# Designing a minibinder for the lactose-specific PTS IIa component

The target is the lactose-specific IIa component of the PTS system from Lacticaseibacillus.

Target sequence: MQHQMYDEDKGAVMVSMKAEQMAAMMTLMSAAGDAENATMTAIDEAKAGHAERSRKLLKQADAKLKQAHQLRPRC

Starting binder: DEFDEILREFKKNMGEYAIYLALLMKSIDKGDLEDIEEKAKIVRKIIRKLKKQLKSVLLEESEEEEEEFEEEEEEE

Computed backbone of the complex, before any changes:
């Protein structure tokens, strides 16, 4: 039984972790950007007196953050 | 685990963002424009922190190229 088989397992885990983790990070960055845009628009709508439109946009931003917050490849 | 720590901190900031979104909704319901602007500034700051965390992990190797380009443009 060789110690190198254990090292190969570690290497495979690192590769898988990096690829999936990068995809998750890009998704989080995209969700943060979408949430930012919705939030900024909501602020503009609120200043214009469009409270209902503003709330809708903030709910969209919140939904984006909750989706991203629950995003994990393994659980 | 390095990634788990980064993700945990990122989720912590996202949780703070969600809290201020709820406060923004309440401020909008009250029609308090001054409060809305204050909450908006806080939310924008949190969003910038989130993006900076992701960039420091993903773009740290490319940061030198981007910094060089932008500095030359700004000096003009």
């Amino acid at each position: 039984m060789q110690h190198q088989m254990y090292d190969e397992d570690k290497g495979a885990v690192m590769v898988s972790m990096k690829a999936e983790q990068m995809a998750a990070m890009m998704t989080l960055m995209s969700a943060a950007g979408d949430a930012e845009n919705a939030t900024m628009t909501a602020i503009d709508e609120a200043k214009a007196g469009h409270a209902e439109r503003s709330r809708k946009l903030l709910k969209q931003a919140d939904a984006k953050l909750k989706q991203a917050h629950q995003l994990r490849p393994r659980c | 685990d390095e990634f788990d720590e980064i993700l945990r901190e990122f989720k912590k900031n996202m949780g703070e963002y969600a809290i201020y979104l709820a406060l923004l909704m309440k401020s909008i319901d009250k029609g308090d424009l001054e409060d809305i602007e204050e909450k908006a500034k806080i939310v924008r700051k949190i969003i910038r922190k989130l993006k900076k965390q992701l960039k420091s992990v993903l773009l740290e190797e490319s940061e030198e190229e981007e910094e060089e380009f932008e500095e030359e443009e700004e000096e003009e």

All structures and binding effects described here are computed predictions, not measurements.

## Trial 1: M14L/A18Y

M14L/A18Y, in the binder's first helix, is computed to be unfavorable relative to the parent sequence, the best design so far. M14 lies against target L28, L65, A68 and H69, while the shorter leucine reaches only L65 and H69. Y18 adds packing on target D62 and K66, but neighboring binder Y17 loses its hydrogen bonds to target A35 and T39. The added bulk may not repay these losses, and neither substitution is kept.

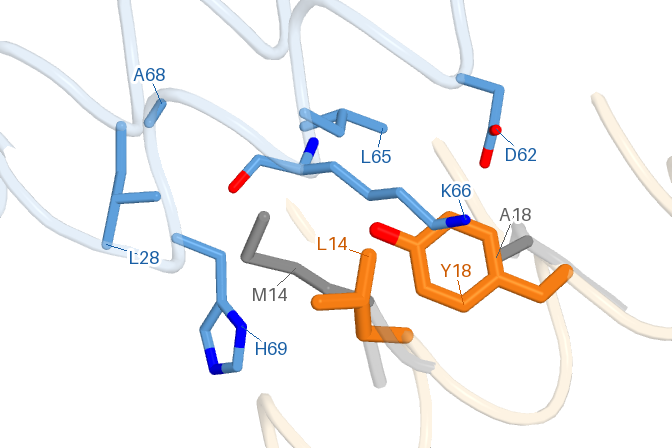
M14L/A18Y near target L28, D62, L65, K66, A68 and H69, with old side chains in gray, new ones in orange and target residues in blue. Dashes in these pictures mark polar contacts in a single prediction; the description keeps to bonds found in a majority of the models.

## Trial 2: I28Y

With I28Y, also in the first helix, predicted affinity falls sharply. The parent's isoleucine nestles among target A46, A51, S54 and L58. The variant has no reliably modelled pose, so its contacts are unknown, though a long, rigid tyrosine may simply be too large for this spot. I28 stays.

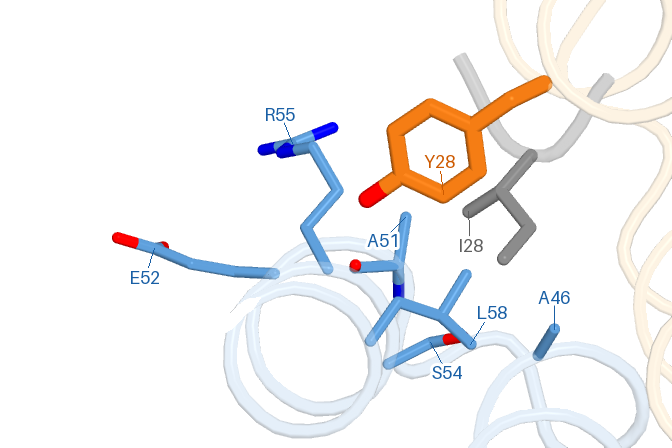
I28Y laid onto the parent's pose, near target A46, A51, S54 and L58.

## Trial 3: A40G

A40G, in the binder's second helix, is computed to be favorable. Alanine rests on target I43, whereas glycine only grazes T39 and I43. Elsewhere, binder Y17 trades its contacts with target A35 for a hydrogen bond to D62, and binder F10 and L21 gain packing on target H69 and L58, respectively. Glycine usually destabilizes a helix, but removing the methyl group may let the binder settle differently. This becomes the parent sequence.

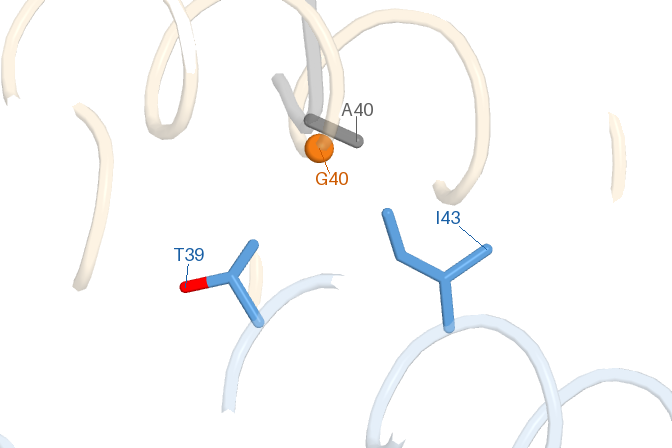
A40G beside target T39 and I43.

## Trial 4: F3M/E61L

Predicted affinity rises with F3M/E61L. At the start of the first helix, F3 only brushes target R72, and methionine finds no lasting partner. In the second helix, E61 has no stable contact, but leucine packs against target Q21 and M22, and binder V57 now meets target M25. Extending the hydrophobic face is the likelier explanation, although the substitutions are not tested separately. Both carry forward.

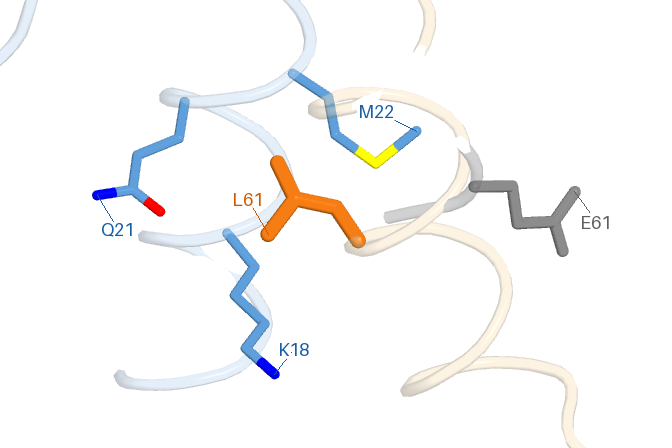
E61L near target K18, Q21 and M22, with the old binder laid onto the new pose.

## Trial 5: L24E/L54M

The L24E/L54M variant is less likely to bind, by the model. In the first helix, L24 packs on target L58, which glutamate hardly reaches. In the second, M54 keeps the leucine's contacts with target L28 and M29 and adds M25 and A32, while binder L58 loses target M26. Placing a charge beside hydrophobic side chains plausibly costs more than the methionine offers. The pair is dropped.

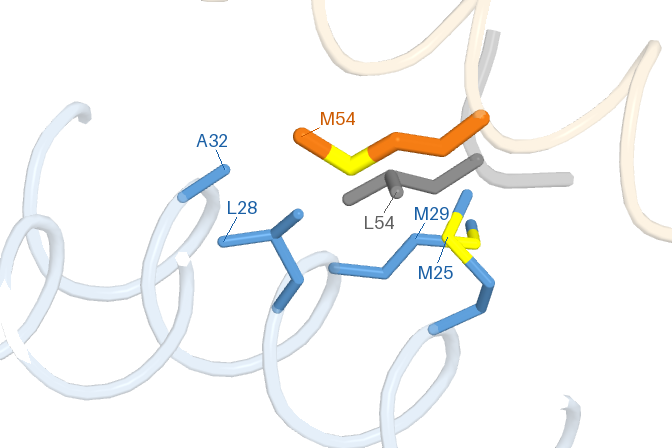
L54M among target M25, L28, M29 and A32.

## Trial 6: E64D/E65Q

E64D/E65Q, farther along the second helix, leaves predicted affinity about the same. E64 forms a salt bridge with target K18, which the shorter aspartate only skims. Position 65 goes from no lasting contact to a faint one with target M22. The salt bridge seems to contribute little, perhaps because it sits at the edge of the interface. The parent sequence is retained.

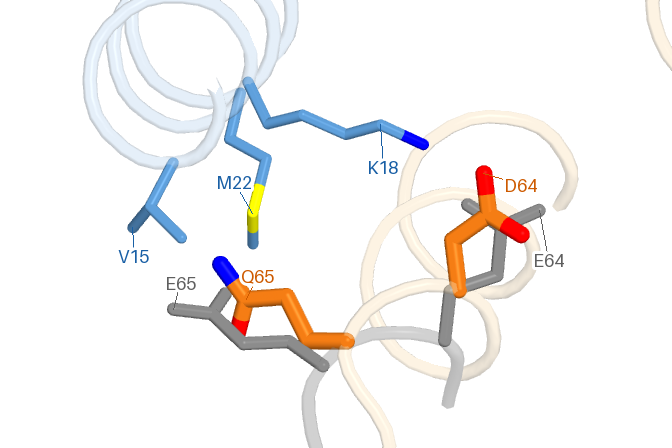
E64D/E65Q near target V15, K18 and M22.

## Trial 7: I28M/E65V

The model rates I28M/E65V as unfavorable. Methionine keeps the isoleucine's contacts with target A46 and S54, loses A51 and picks up A42 and L58. V65 packs on target K18, where glutamate had no stable contact. The contacts do not readily explain the decline, though a flexible methionine may fit less snugly than a branched isoleucine. Neither substitution is adopted.

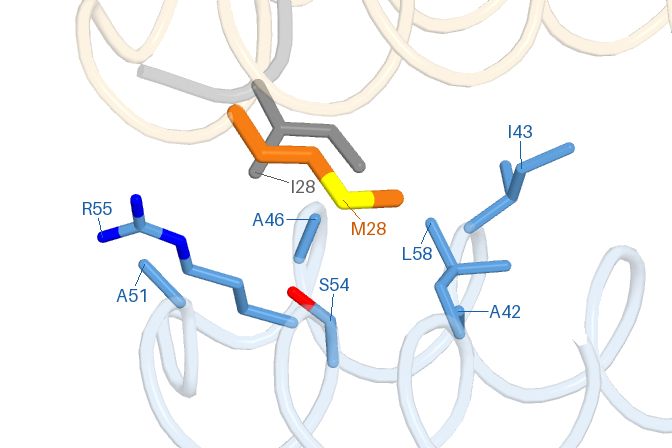
I28M near target A42, A46, A51, S54 and L58.

## Trial 8: V43I/V57H

Predicted affinity falls with V43I/V57H, both in the second helix. Old and new side chains have the same partners, target T39 for position 43 and target M25 for position 57. Binder R44 gives up packing on target T39 and gains a salt bridge with E36. These contacts leave the cause unclear, but polar histidine may suit a methionine surface less well than valine does. Both valines stay.

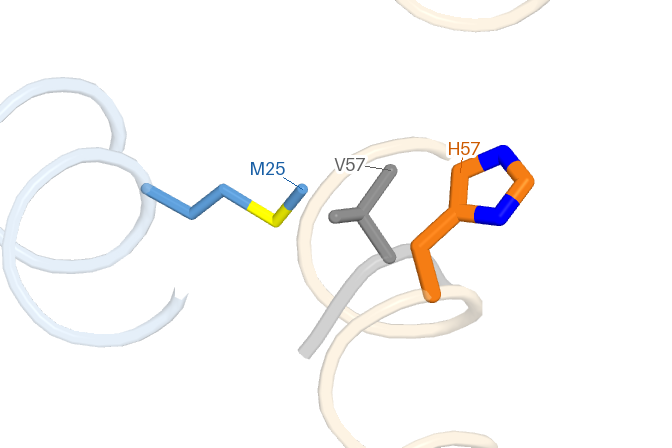
V57H beside target M25.

## Trial 9: I28V/G40A

I28V/G40A is computed to be strongly unfavorable. Valine, one carbon smaller than isoleucine, still touches target A51 and S54 but no longer reaches A46. Alanine at position 40 again rests on target I43, and binder V43 loses target T39. Since this reverses the favorable substitution of trial 3, the alanine probably shares responsibility with the underfilled site at position 28. The parent sequence stands.

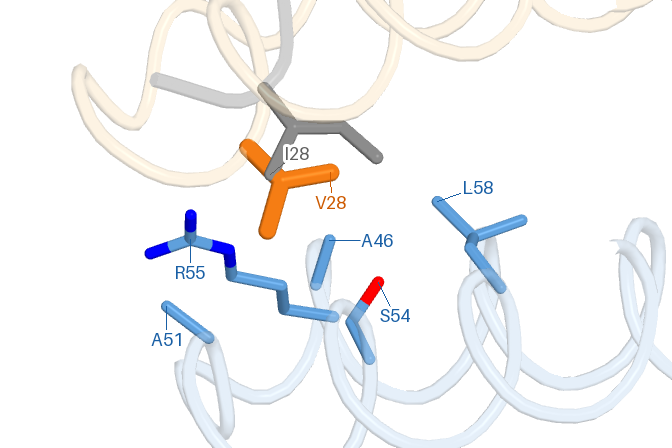
I28V near target A46, A51, S54 and L58.

## Trial 10: F10R/R48Y

F10R/R48Y is computed to be roughly neutral. In the first helix, F10 lightly touches target L28 and H69. Arginine packs on both and hydrogen bonds to the side chain and backbone of H69, but brings its positive charge close to target R72. In the second helix, Y48 gives up the arginine's salt bridge with target E36. Gains and losses may cancel, and the pair is not kept.

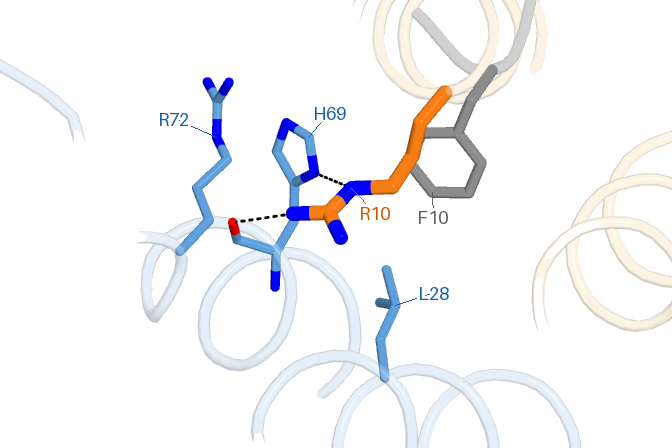
F10R near target L28, H69 and R72.

## Trial 11: M25Y/R48T

By the model, M25Y/R48T makes the design far less likely to bind. Binder M25, in the first helix, lies against target L58 and K59. Tyrosine packs on R55 and L58 and hydrogen bonds to the K59 backbone, while binder I28 loses target S54 and binder I36 loses target I43. T48 replaces the salt bridge to target E36 with a hydrogen bond.

Losing that bridge was tolerated in trial 10, albeit alongside another substitution, so disruption of nearby packing by the tyrosine is a reasonable suspect. Both substitutions are discarded.

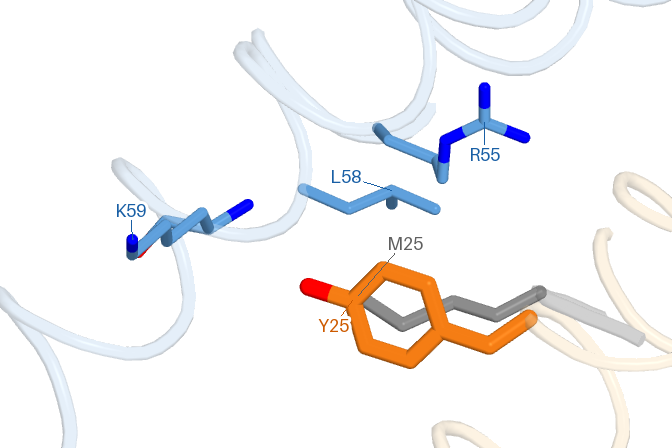
M25Y near target R55, L58 and K59.

## Trial 12: L24W/V57R

Predicted affinity falls steeply with L24W/V57R. Tryptophan keeps the leucine's contact with target L58 and extends to T39, A42 and I43. However, binder I36 loses target I43, and binder V43 and R44 lose target T39, suggesting that the large ring crowds out the second helix. R57 still packs on target M25, but adds a charge at a hydrophobic contact. Either could hurt, and neither is kept.

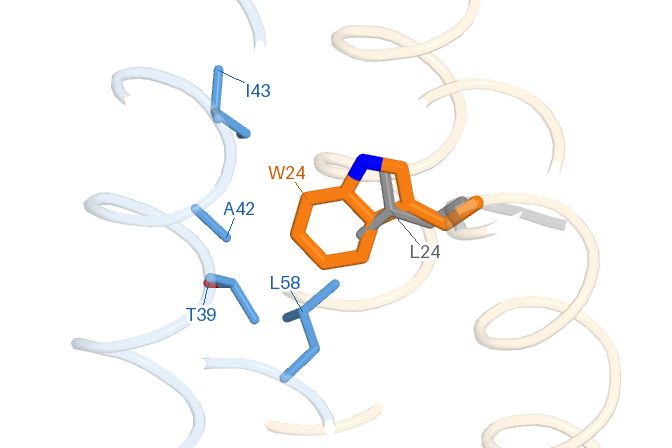
L24W among target T39, A42, I43 and L58.

## Trial 13: I47L/L50I

I47L/L50I, in the second helix, is more likely to bind, by the model. L47 keeps the isoleucine's packing on target A35 and E36 but lets go of A32, which I50 now grazes where L50 had no stable contact. Binder L58 gains target M29, and binder L61 loses target Q21. Moving the side-chain branch points may improve the fit, but the contacts offer no clear explanation. Both substitutions enter the parent sequence.

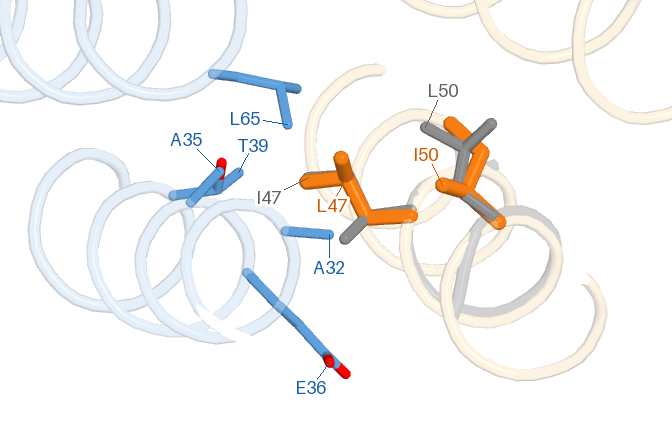
I47L/L50I near target A32, A35, E36, T39 and L65.

## Trial 14: F10Y/K11I

With F10Y/K11I, predicted affinity rises. In the current parent, F10 packs on target L28 and H69. Tyrosine loses L28 but keeps H69 and adds a hydrogen bond to it. K11 has no lasting contact, while isoleucine brushes target H69 and R72. Binder L61 also regains target Q21.

Unlike the arginine of trial 10, tyrosine bonds to H69 without bringing a charge toward R72, and removing the lysine may further ease repulsion. The pair carries forward, with the individual contributions unresolved.

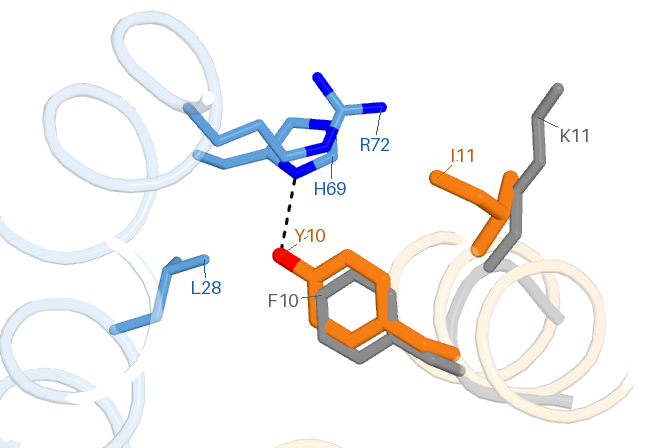
F10Y/K11I near target L28, H69 and R72.

## Trial 15: E64Q

E64Q makes essentially no difference to predicted affinity. The salt bridge with target K18 becomes a hydrogen bond. Together with trial 6, this suggests that a charge pair is dispensable here. E64 remains.

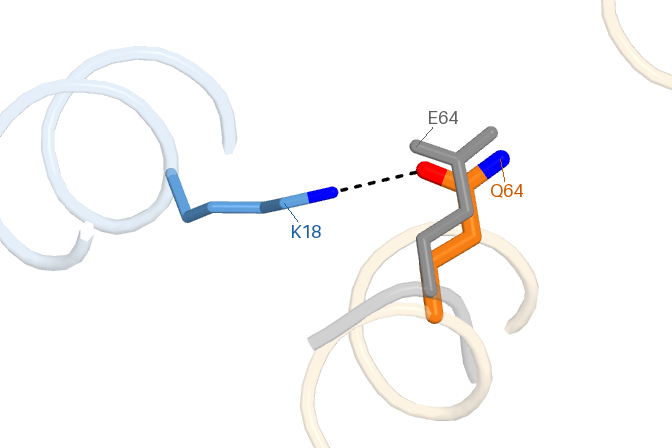
E64Q beside target K18.

## Trial 16: L47G/E65D

The model finds L47G/E65D highly unfavorable. Glycine loses the leucine's packing on target A35 and E36, while position 65 makes only glancing contact before and after. Binder Y17 also loses its hydrogen bond to target D62, and binder R44 and R48 stop packing on target E36. A gap in the middle of the interface, perhaps with a weakened helix, is the likelier cause. The variant is set aside.

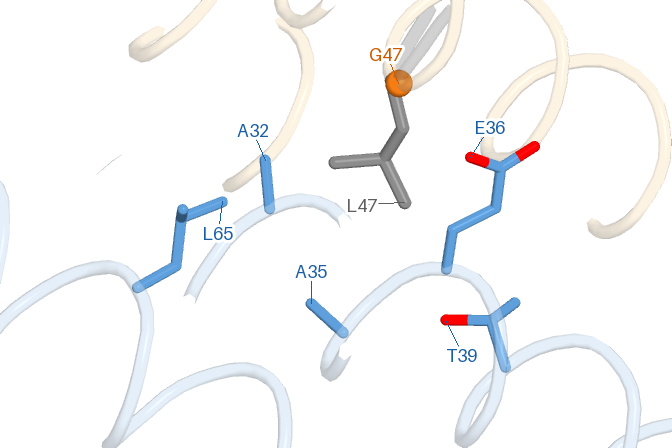
L47G near target A32, A35, E36, T39 and L65.

## The best design

The best design comes from trial 14 and carries F3M/F10Y/K11I/A40G/I47L/L50I/E61L. It is predicted to bind far better than the starting binder, with a confidently modelled interface.

Final binder: DEMDEILREYIKNMGEYAIYLALLMKSIDKGDLEDIEEKGKIVRKILRKIKKQLKSVLLELSEEEEEEFEEEEEEE

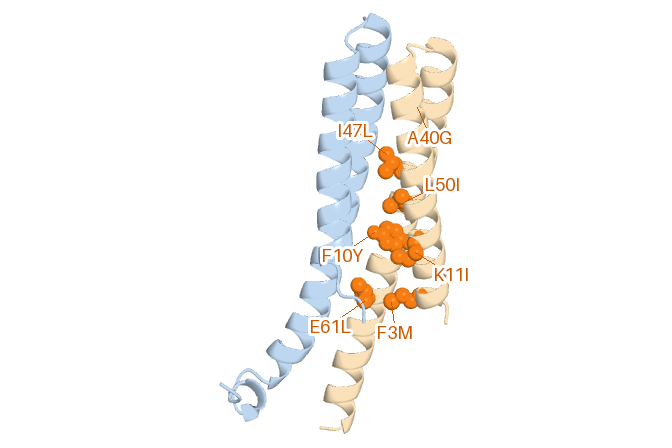
The whole final complex, with the target in pale blue, the binder in pale orange and side chains that differ from the start as orange spheres.

## What this target wants from a binder

The predictions favor two helices lined with medium-sized hydrophobic side chains, though paired substitutions leave many individual preferences tentative. On the first helix, binder M14 covers target L65 and H69, binder L21, L24 and M25 surround target L58, and binder I28 fits against target A46, A51 and S54. On the second, binder L47 covers target A35 and E36, while binder L54, V57, L58 and L61 follow the methionine-rich stretch from target Q21 to M29. Glycine is favored over alanine at binder position 40.

Among polar contacts, the best design uses tyrosines at 10 and 17 to hydrogen bond with target H69 and D62. Its modelled salt bridges join binder D29 to target R55, binder E37 to target K47, and binder R48 and K51 to target E36. The bridge from binder E64 to target K18 appears optional.

The predictions argue against replacing binder I28, adding bulky rings at 24 or 25, placing polar or charged side chains at 24 or 57, and stripping the side chain from 47. Wider contact from one residue is not enough, especially when its neighbors lose their own packing.